Scientist: The target is a LysM peptidoglycan-binding domain-containing protein from Eubacteriales.

Target sequence: MRIIAKEFNNPSNRLEFSWLPTEIKDNGGNVMFASYNLLDRGEFVRPSGNDLRKISWDGRFPGEARKEEPYLVSDWEAPEDCDDLLRQWASKRKKVKLTIENTNINKFTCYINNYSSTYTGGFGDIEYSIEWIAYKSLSVNVTKRSKTVKKQTKRAKKDYKTHIVKSGDTLWGIAAKYLGKGTRWKEIYKLNKSTIEKAAKAQGFKSSHNGHWIWPKTTLKLPKK

Starting binder sequence: MSVYQKRLDRLSRIALVLSADQDDEPSEETEEAIEETWDEQDEVADAAEEAGIKLEPPEGMDPDGSKDDAGTGIPEDPEAYIRELREELSQ

Co-folded model of the target and the binder:
Amino acid sequence: MRIIAKEFNNPSNRLEFSWLPTEIKDNGGNVMFASYNLLDRGEFVRPSGNDLRKISWDGRFPGEARKEEPYLVSDWEAPEDCDDLLRQWASKRKKVKLTIENTNINKFTCYINNYSSTYTGGFGDIEYSIEWIAYKSLSVNVTKRSKTVKKQTKRAKKDYKTHIVKSGDTLWGIAAKYLGKGTRWKEIYKLNKSTIEKAAKAQGFKSSHNGHWIWPKTTLKLPKK
Amino acid sequence: MSVYQKRLDRLSRIALVLSADQDDEPSEETEEAIEETWDEQDEVADAAEEAGIKLEPPEGMDPDGSKDDAGTGIPEDPEAYIRELREELSQ
């Protein structure tokens, strides 16, 4: 069993828990209910959503004196560095992907809801308690003010293959056919944003809705497979 | 319809509403919300691949924009609509 946490938007910023906890608590995701009163009917209850899934455990980061212990499941990292990373993720509200191998917790998107730690013993160990809480996409506060949008254009590489949009094409379909995965459609959009948005405006729309719509005769550069 | 496809469709609808509710220059907060929604779509795609489930093009991705012409399909309260879709995703 391995426990691996990666920062969602920067996976190289990661932690593997070398000393496994003895118990992992998995709570939440339960249906919540709201109570209502109706005229002449009394109180009734209906579902109003779910509480968030929470994963928690108590653990230890092994001090340097323990770095060669056979029960460590990964390369040793200094307890202070592990503690600092978790504190940084908690304080900055970083989104994290948590994986606990051989469980249904795989690439679980979450935040640190609670983290505490205590230095203990003469071995330099840090004992900690951690609770992860499921990420749900926030409600978007639409602001009328916009910053100057930086256009992200990749520099053109030599020998881009091209595709001329045909009737019935979608970026998903083009990505599935030429890139092997429909989910890679966003790469095509980012590479061709100016061209796609220009085509949308030529058709009388405000935008392409970030590539949800494309029009025939648009020439698209394709990223490599 | 698989649970993966249903989730993909709801996330696609959220991203579409976020994109349609914007002027030509969306706010940094809106751009970040779209990117986060796209990251969640990637999570669904990864899970579907592990389960051996093939995904189809998500709801709201239209060849000619016939359903959501120039934002005319935007709900009156986009924030509330997105909130409802997020609640459905949690089920």
């Amino acid at each position: 069993m391995r426990i691996i946490a990666k920062e969602f938007n920067n996976p190289s910023n990661r932690l593997e828990f070398s000393w496994l906890p003895t118990e992992i608590k998995d709570n939440g995701g339960n249906v919540m209910f709201a109570s209502y009163n109706l005229l002449d009917r009394g109180e009734f209850v209906r579902p109003s959503g779910n509480d968030l899934r929470k994963i928690s455990w108590d653990g230890r980061f092994p001090g340097e004196a323990r770095k060669e212990e056979p029960y460590l499941v990964s390369d040793w990292e200094a307890p202070e560095d592990c503690d600092d990373l978790l504190r940084q993720w908690a304080s900055k509200r970083k989104k994290v992907k948590l994986t606990i191998e051989n469980t249904n917790i795989n690439k679980f998107t979450c935040y640190i809801n609670n983290y505490s730690s205590t230095y203990t013993g003469g071995f330099g160990d840090i004992e900690y308690s951690i609770e992860w809480i499921a990420y749900k996409s926030l409600s978007v506060n639409v602001t009328k003010r916009s910053k100057t949008v930086k256009k992200q254009t990749k520099r053109a590489k030599k020998d881009y293959k091209t595709h001329i949009v045909k009737s019935g094409d979608t970026l998903w379909g083009i990505a599935a056919k030429y890139l092997g995965k429909g989910t890679r459609w966003k790469e095509i959009y980012k590479l061709n944003k100016s061209t796609i948005e220009k085509a949308a405006k030529a058709q009388g729309f405000k935008s392409s809705h970030n590539g949800h719509w494309i029009w025939p005769k648009t020439t698209l550069k394709l990223p490599k497979k | 319809m698989s649970v993966y496809q249903k989730r993909l469709d709801r996330l696609s609808r959220i991203a579409l509403v976020l994109s349609a509710d914007q002027d030509d220059e969306p706010s940094e907060e809106t751009e970040e919300a779209i990117e986060e929604t796209w990251d969640e779509q990637d999570e669904v795609a990864d899970a579907a691949e592990e389960a051996g489930i093939k995904l189809e093009p998500p709801e709201g991705m239209d060849p000619d924009g016939s359903k959501d012409d120039a934002g005319t399909g935007i709900p009156e309260d986009p924030e509330a609509y997105i909130r409802e879709l997020r609640e459905e995703l949690s089920q």

Colleague: All structures and binding effects here are computed predictions, not measurements.

Scientist: Is aspartate in place of the binder's Ser90 a favourable change for binding?

Colleague: It is predicted to be neutral. Ser90, in helix 3, only grazes the target's Lys136. The binder repositions and aspartate forms a salt bridge with the target's Lys94, perhaps too exposed to water to be worth much. Serine stays.

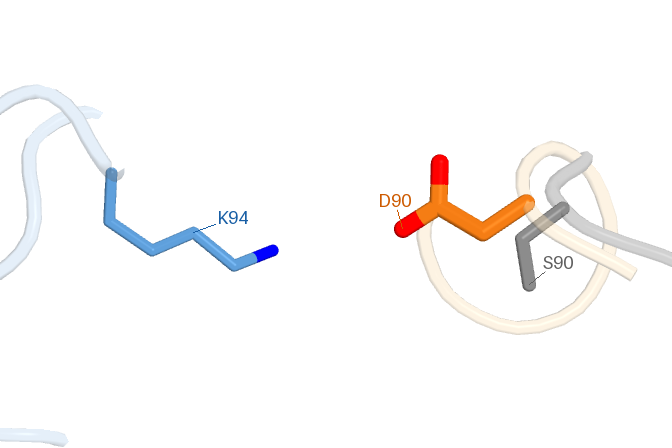
Aspartate in place of Ser90 beside target Lys94, with the old side chain gray, the new one orange and target residues blue. Throughout, dashed lines are the polar contacts of just the one model drawn; the description keeps to bonds found in a majority of the models.

Scientist: Should threonine in place of Trp38 be considered a downgrade from the baseline?

Colleague: Yes, a large predicted downgrade. From helix 2, Trp38 rests against the target's Trp185, Lys186, Tyr189, Lys190 and Asn210. With threonine, the binder has no reliably modelled placement. A small side chain presumably cannot replace a broad ring lying among aromatics and lysine stems, so tryptophan stays.

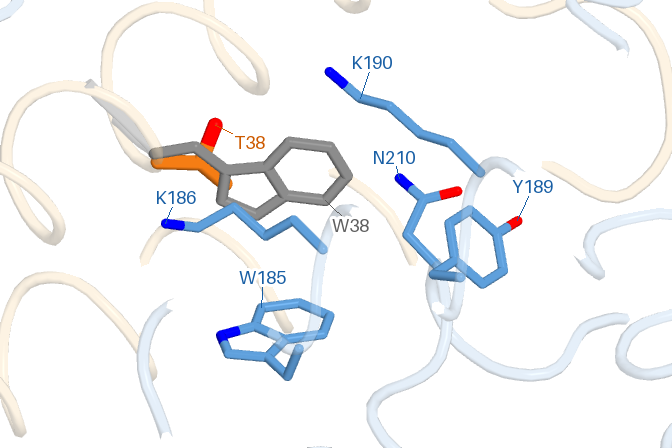
Threonine in place of Trp38, overlaid on the earlier pose with target Trp185, Lys186, Tyr189, Lys190 and Asn210.

Scientist: Is serine in place of Asp64 likely to hurt the interaction?

Colleague: No, it is predicted to help, and it becomes the baseline. Asp64, in the binder's loop, just brushes the target's Ile214 and Trp215. With serine the binder resettles, and this residue's backbone hydrogen-bonds to the target's Ser167, Gly168 and Asp169. Serine also bonds to the backbone of Ile214 and nestles against Asp169, Ile214 and Pro216. A small, uncharged residue probably fits near Asp169 where another acid is repelled. Elsewhere, the binder's Leu16 and Asp62 gain contacts with target Trp213, while its Ser12 loses a hydrogen bond to target His212.

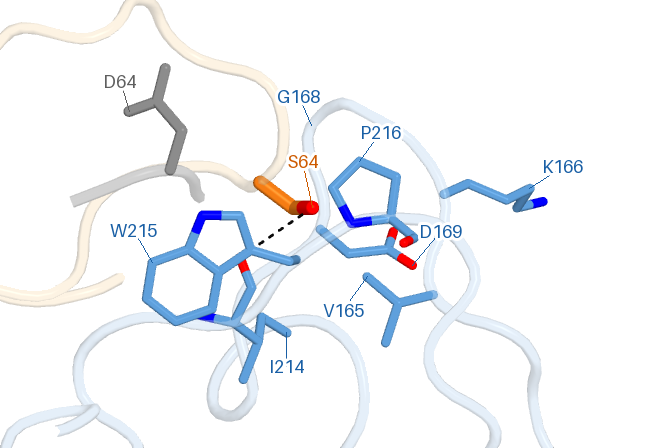
Serine in place of Asp64, with target Gly168, Asp169, Ile214, Trp215 and Pro216.

Scientist: How would binding shift with lysine in place of Asp46?

Colleague: It is predicted to weaken. Asp46, in helix 2, forms a salt bridge with the target's Lys181, while lysine finds no lasting partner. The binder's Ser19 also loses its hydrogen bond to target Asn210. Bringing a positive charge toward Lys181 may be the problem, and the mutation is dropped.

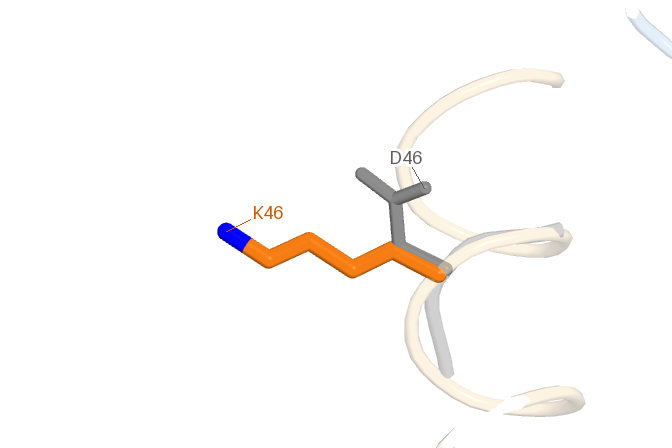
Lysine in place of Asp46, with no target residue near enough to draw.

Scientist: How does glutamate in place of Ser64 alter the interaction?

Colleague: The modelled interaction is diminished. Glutamate makes hydrogen bonds with the target's Ser167, Ile214 and Trp215, but the binder moves and serine's backbone pairing with Gly168 and Asp169 disappears. Both acids fare worse than serine here, which suggests that negative charge or extra bulk keeps the loop from seating. Serine is retained.

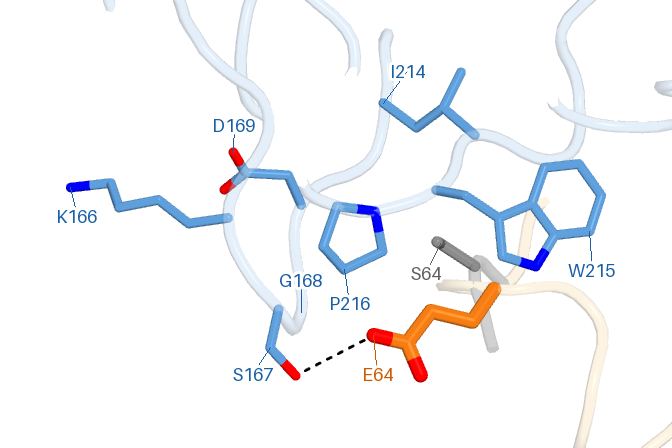
Glutamate in place of Ser64, with target Ser167, Gly168, Asp169, Ile214 and Trp215.

Scientist: Say the binder has methionine in place of Asp62. Gain, loss or no real change?

Colleague: A predicted gain, and it joins Ser64 in the baseline. This loop position keeps its backbone pairing with the target's His212 and still leans on Trp213, though aspartate's hydrogen bond to that tryptophan goes. Methionine's flexible, nonpolar chain plausibly suits the ring better. The binder also shifts, so its Asp23 hydrogen-bonds to target Ser207 and His209, and its Asp24 pairs with target Lys206. Those contacts may contribute, although binder Leu16 and Gly60 lose touch with Trp213.

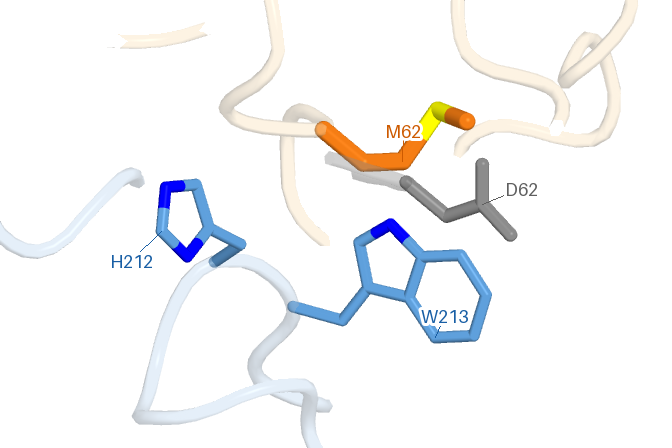
Methionine in place of Asp62, with target His212 and Trp213.

Scientist: Is lysine in place of Glu32 favourable?

Colleague: Neither favourable nor harmful, by prediction. Neither residue at this helix 2 position keeps hold of the target, which may be why reversing the charge matters so little. The baseline stands.

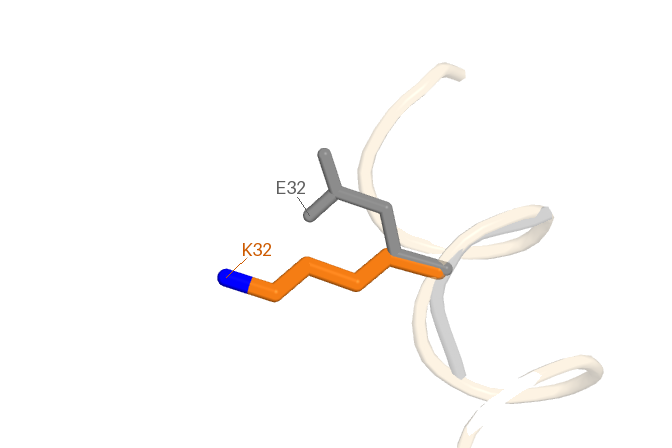
Lysine in place of Glu32, with no target residue within drawing range.

Scientist: Would glutamate in place of Leu16 be a downgrade?

Colleague: Yes, a predicted downgrade. Leu16, in helix 1, lies against the target's His209 and His212. Glutamate touches both and adds a hydrogen bond to His209, but the binder shifts. Its Asp23 trades the bonds to Ser207 and His209 for a salt bridge with target Lys206, which Asp24 loses. Partly burying a charge probably costs more than the new bond repays, so leucine remains.

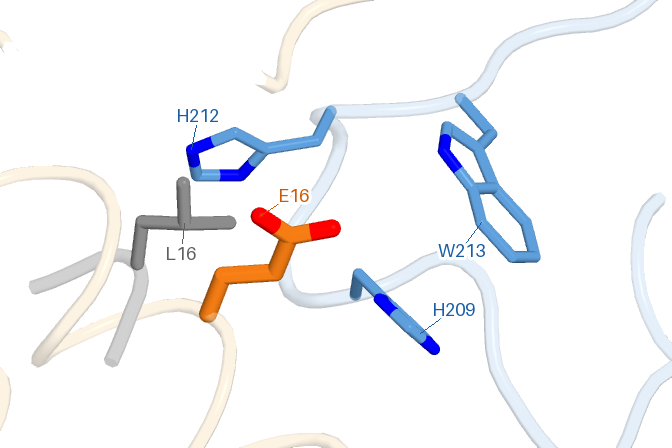
Glutamate in place of Leu16, with target His209, His212 and Trp213.

Scientist: Is phenylalanine in place of Tyr4 likely to hurt?

Colleague: Yes, it is predicted to hurt badly, and it is discarded. Neither ring at this helix 1 position makes a persistent contact with the target. The binder moves, and its Asp23 and Asp24 contacts change as they do with Glu16. The tyrosine hydroxyl might support the binder's own structure, but the contacts don't explain so large a loss.

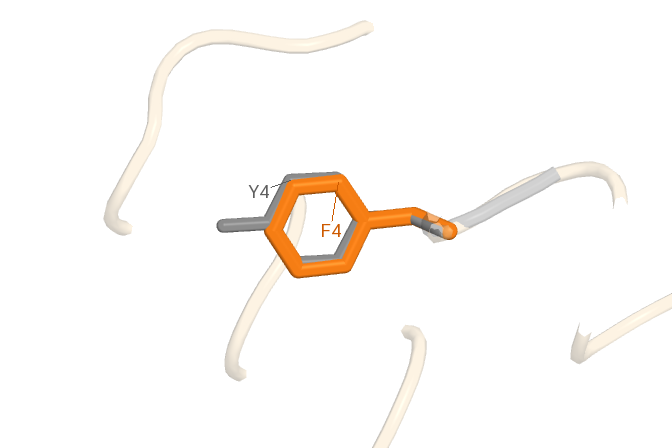
Phenylalanine in place of Tyr4, with no target residue close enough to show.

Scientist: How would binding shift with phenylalanine in place of Asp46?

Colleague: It is expected to stay about level, so aspartate is kept. The salt bridge to target Lys181 goes, and the ring finds no stable contact as the binder adjusts. That bridge therefore looks dispensable. The earlier setback with lysine more likely reflects its positive charge, though the baseline differs between those rounds.

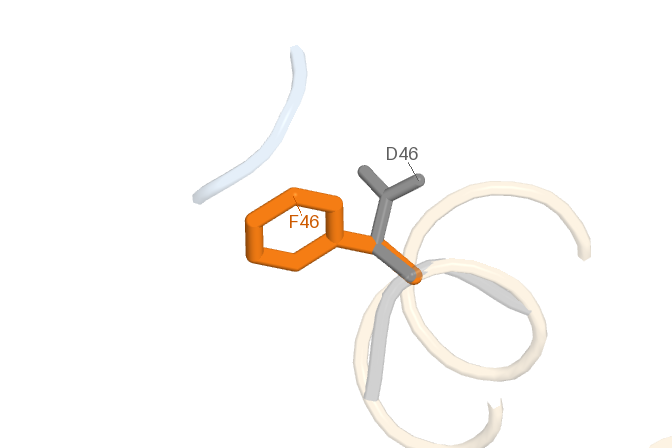
Phenylalanine in place of Asp46, with no target residue near enough to appear.

Scientist: What does valine in place of Thr37 do to the interaction?

Colleague: The predicted interaction is enhanced, and valine enters the baseline alongside Met62 and Ser64. Neither residue at this helix 2 position engages the target consistently, so the effect seems indirect. Swapping a hydroxyl for a methyl may alter how the binder packs internally. In the adjusted pose, its Leu16 and Gly60 regain target Trp213 and its Asp69 hydrogen-bonds to target Ser167, while Ser64 slips away from Pro216.

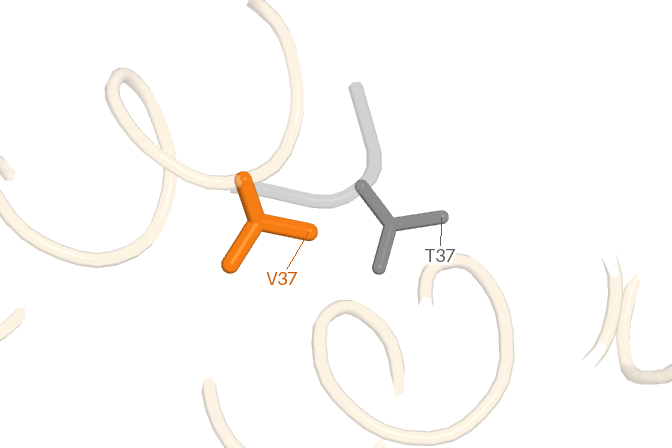
Valine in place of Thr37, with no target residue close enough to draw.

Scientist: Suppose we put glutamine in place of Glu35. Gain, loss or no real change?

Colleague: No real change is predicted. Glu35, in helix 2, forms a salt bridge with the target's Lys190. The binder shifts and glutamine makes no durable replacement, so this charge pair also appears to add little. Glutamate stays.

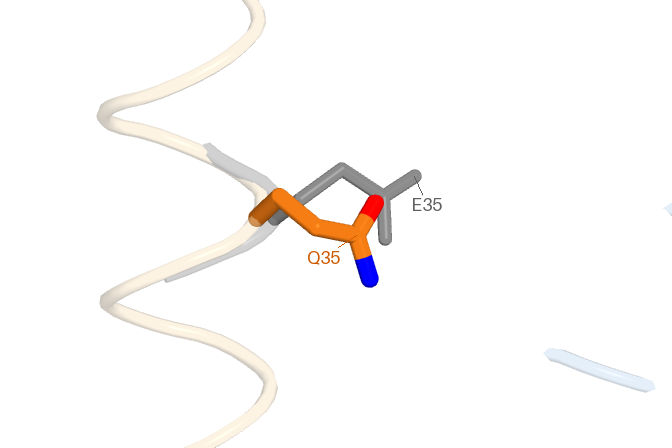
Glutamine in place of Glu35, with no target residue in drawing range.

Scientist: Is aspartate in place of Gln41 a favourable change?

Colleague: No, it is predicted to be unfavourable. Gln41, in helix 2, skims the target's Thr183, Trp185 and Lys186. Aspartate gains a salt bridge with Lys186, but the binder's Asp42 already pairs with that lysine, so the acids may crowd each other. As the binder moves, its Ser12, Ser19 and Asp23 lose hydrogen bonds to target His212, Asn210 and Ser207, despite new bonds to His209. Glutamine is kept.

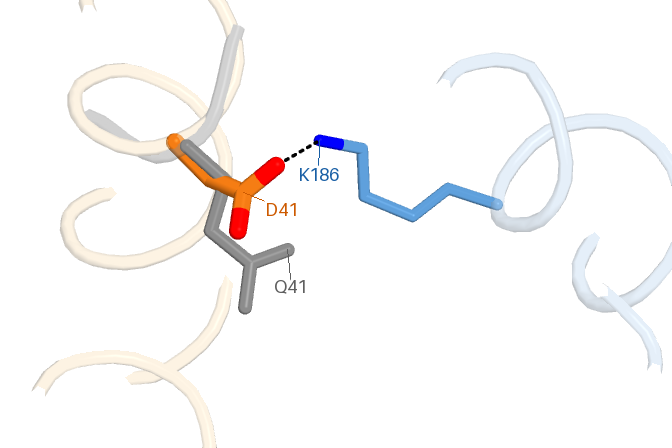
Aspartate in place of Gln41, with target Lys186.

Scientist: Should threonine in place of Glu43 count as a downgrade?

Colleague: Yes, a steep one in the predictions, so it is set aside. Neither residue holds on to the target. In the altered pose, the binder's Ser12, Leu16 and Ser19 lose contacts with target His212, Trp213 and Asn210, while other contacts form. Branched threonine may unsettle helix 2, but the contacts leave the size of the drop unexplained.

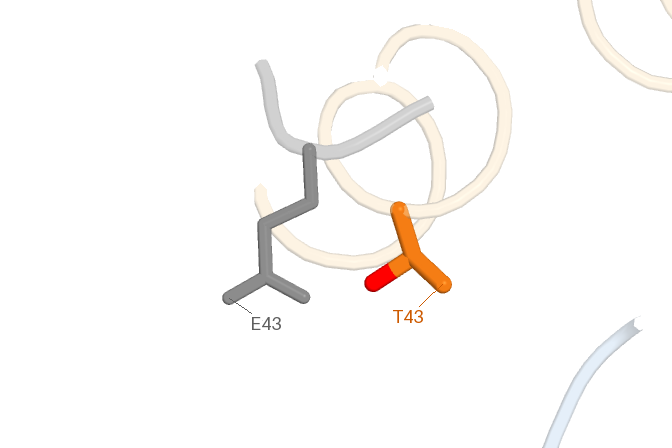
Threonine in place of Glu43, with no target residue near enough to show.

Scientist: Is leucine in place of Ala20 likely to hurt?

Colleague: No, the predicted interaction stays much the same. Like alanine, leucine at this helix 1 position only grazes the target's His209, so the added bulk apparently finds nothing to fill. The binder shifts and trades contacts elsewhere, and alanine remains.

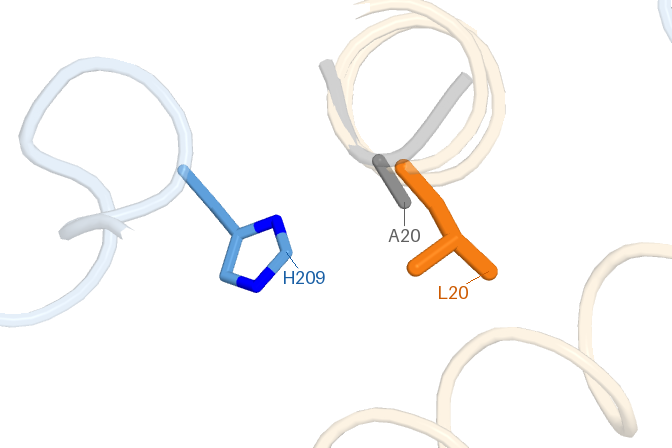
Leucine in place of Ala20, with target His209.

Scientist: Which design comes out best overall?

Colleague: The one carrying Val37, Met62 and Ser64. It is predicted to bind far better than the starting binder, with a confidently modelled interface.

Final binder sequence: MSVYQKRLDRLSRIALVLSADQDDEPSEETEEAIEEVWDEQDEVADAAEEAGIKLEPPEGMMPSGSKDDAGTGIPEDPEAYIRELREELSQ

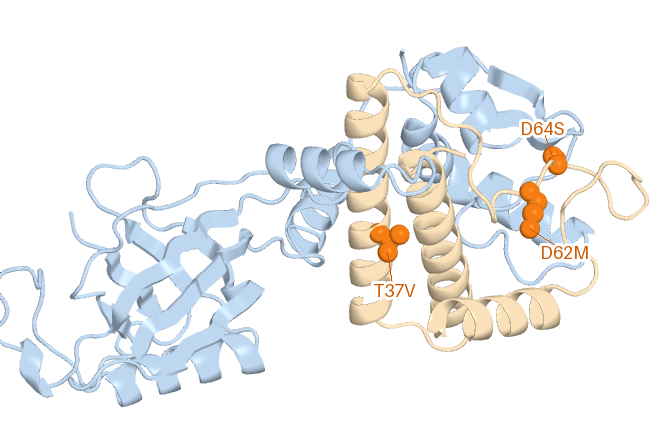
The final complex, with the target pale blue, the binder pale orange and the side chains changed from the start as orange spheres.

Scientist: What does this target want from a binder?

Colleague: The predictions favour nonpolar cover for its aromatic residues, together with close backbone pairing. That means a broad ring at binder position 38 against target Trp185, and leucine at 16 against His209 and His212. In the loop, they favour methionine at 62 beside target Trp213, and a small, uncharged serine at 64 pairing with Gly168 and Asp169. The binder's Leu8, Leu55, Pro57, Pro58 and Met61 cover target Trp172, and its Ile74, Pro75, Pro78 and Tyr81 meet Trp213, though no round tests them.

Acids complement the target's lysines, but the salt bridges from binder positions 35 and 46 look expendable, and a new one is no guarantee of improvement. The predictions argue against acids at 16, 41 and 64, lysine at 46 and shrinking Trp38. Binder residues without direct contacts matter too: valine is favoured at 37, and Tyr4 and Glu43 are best kept.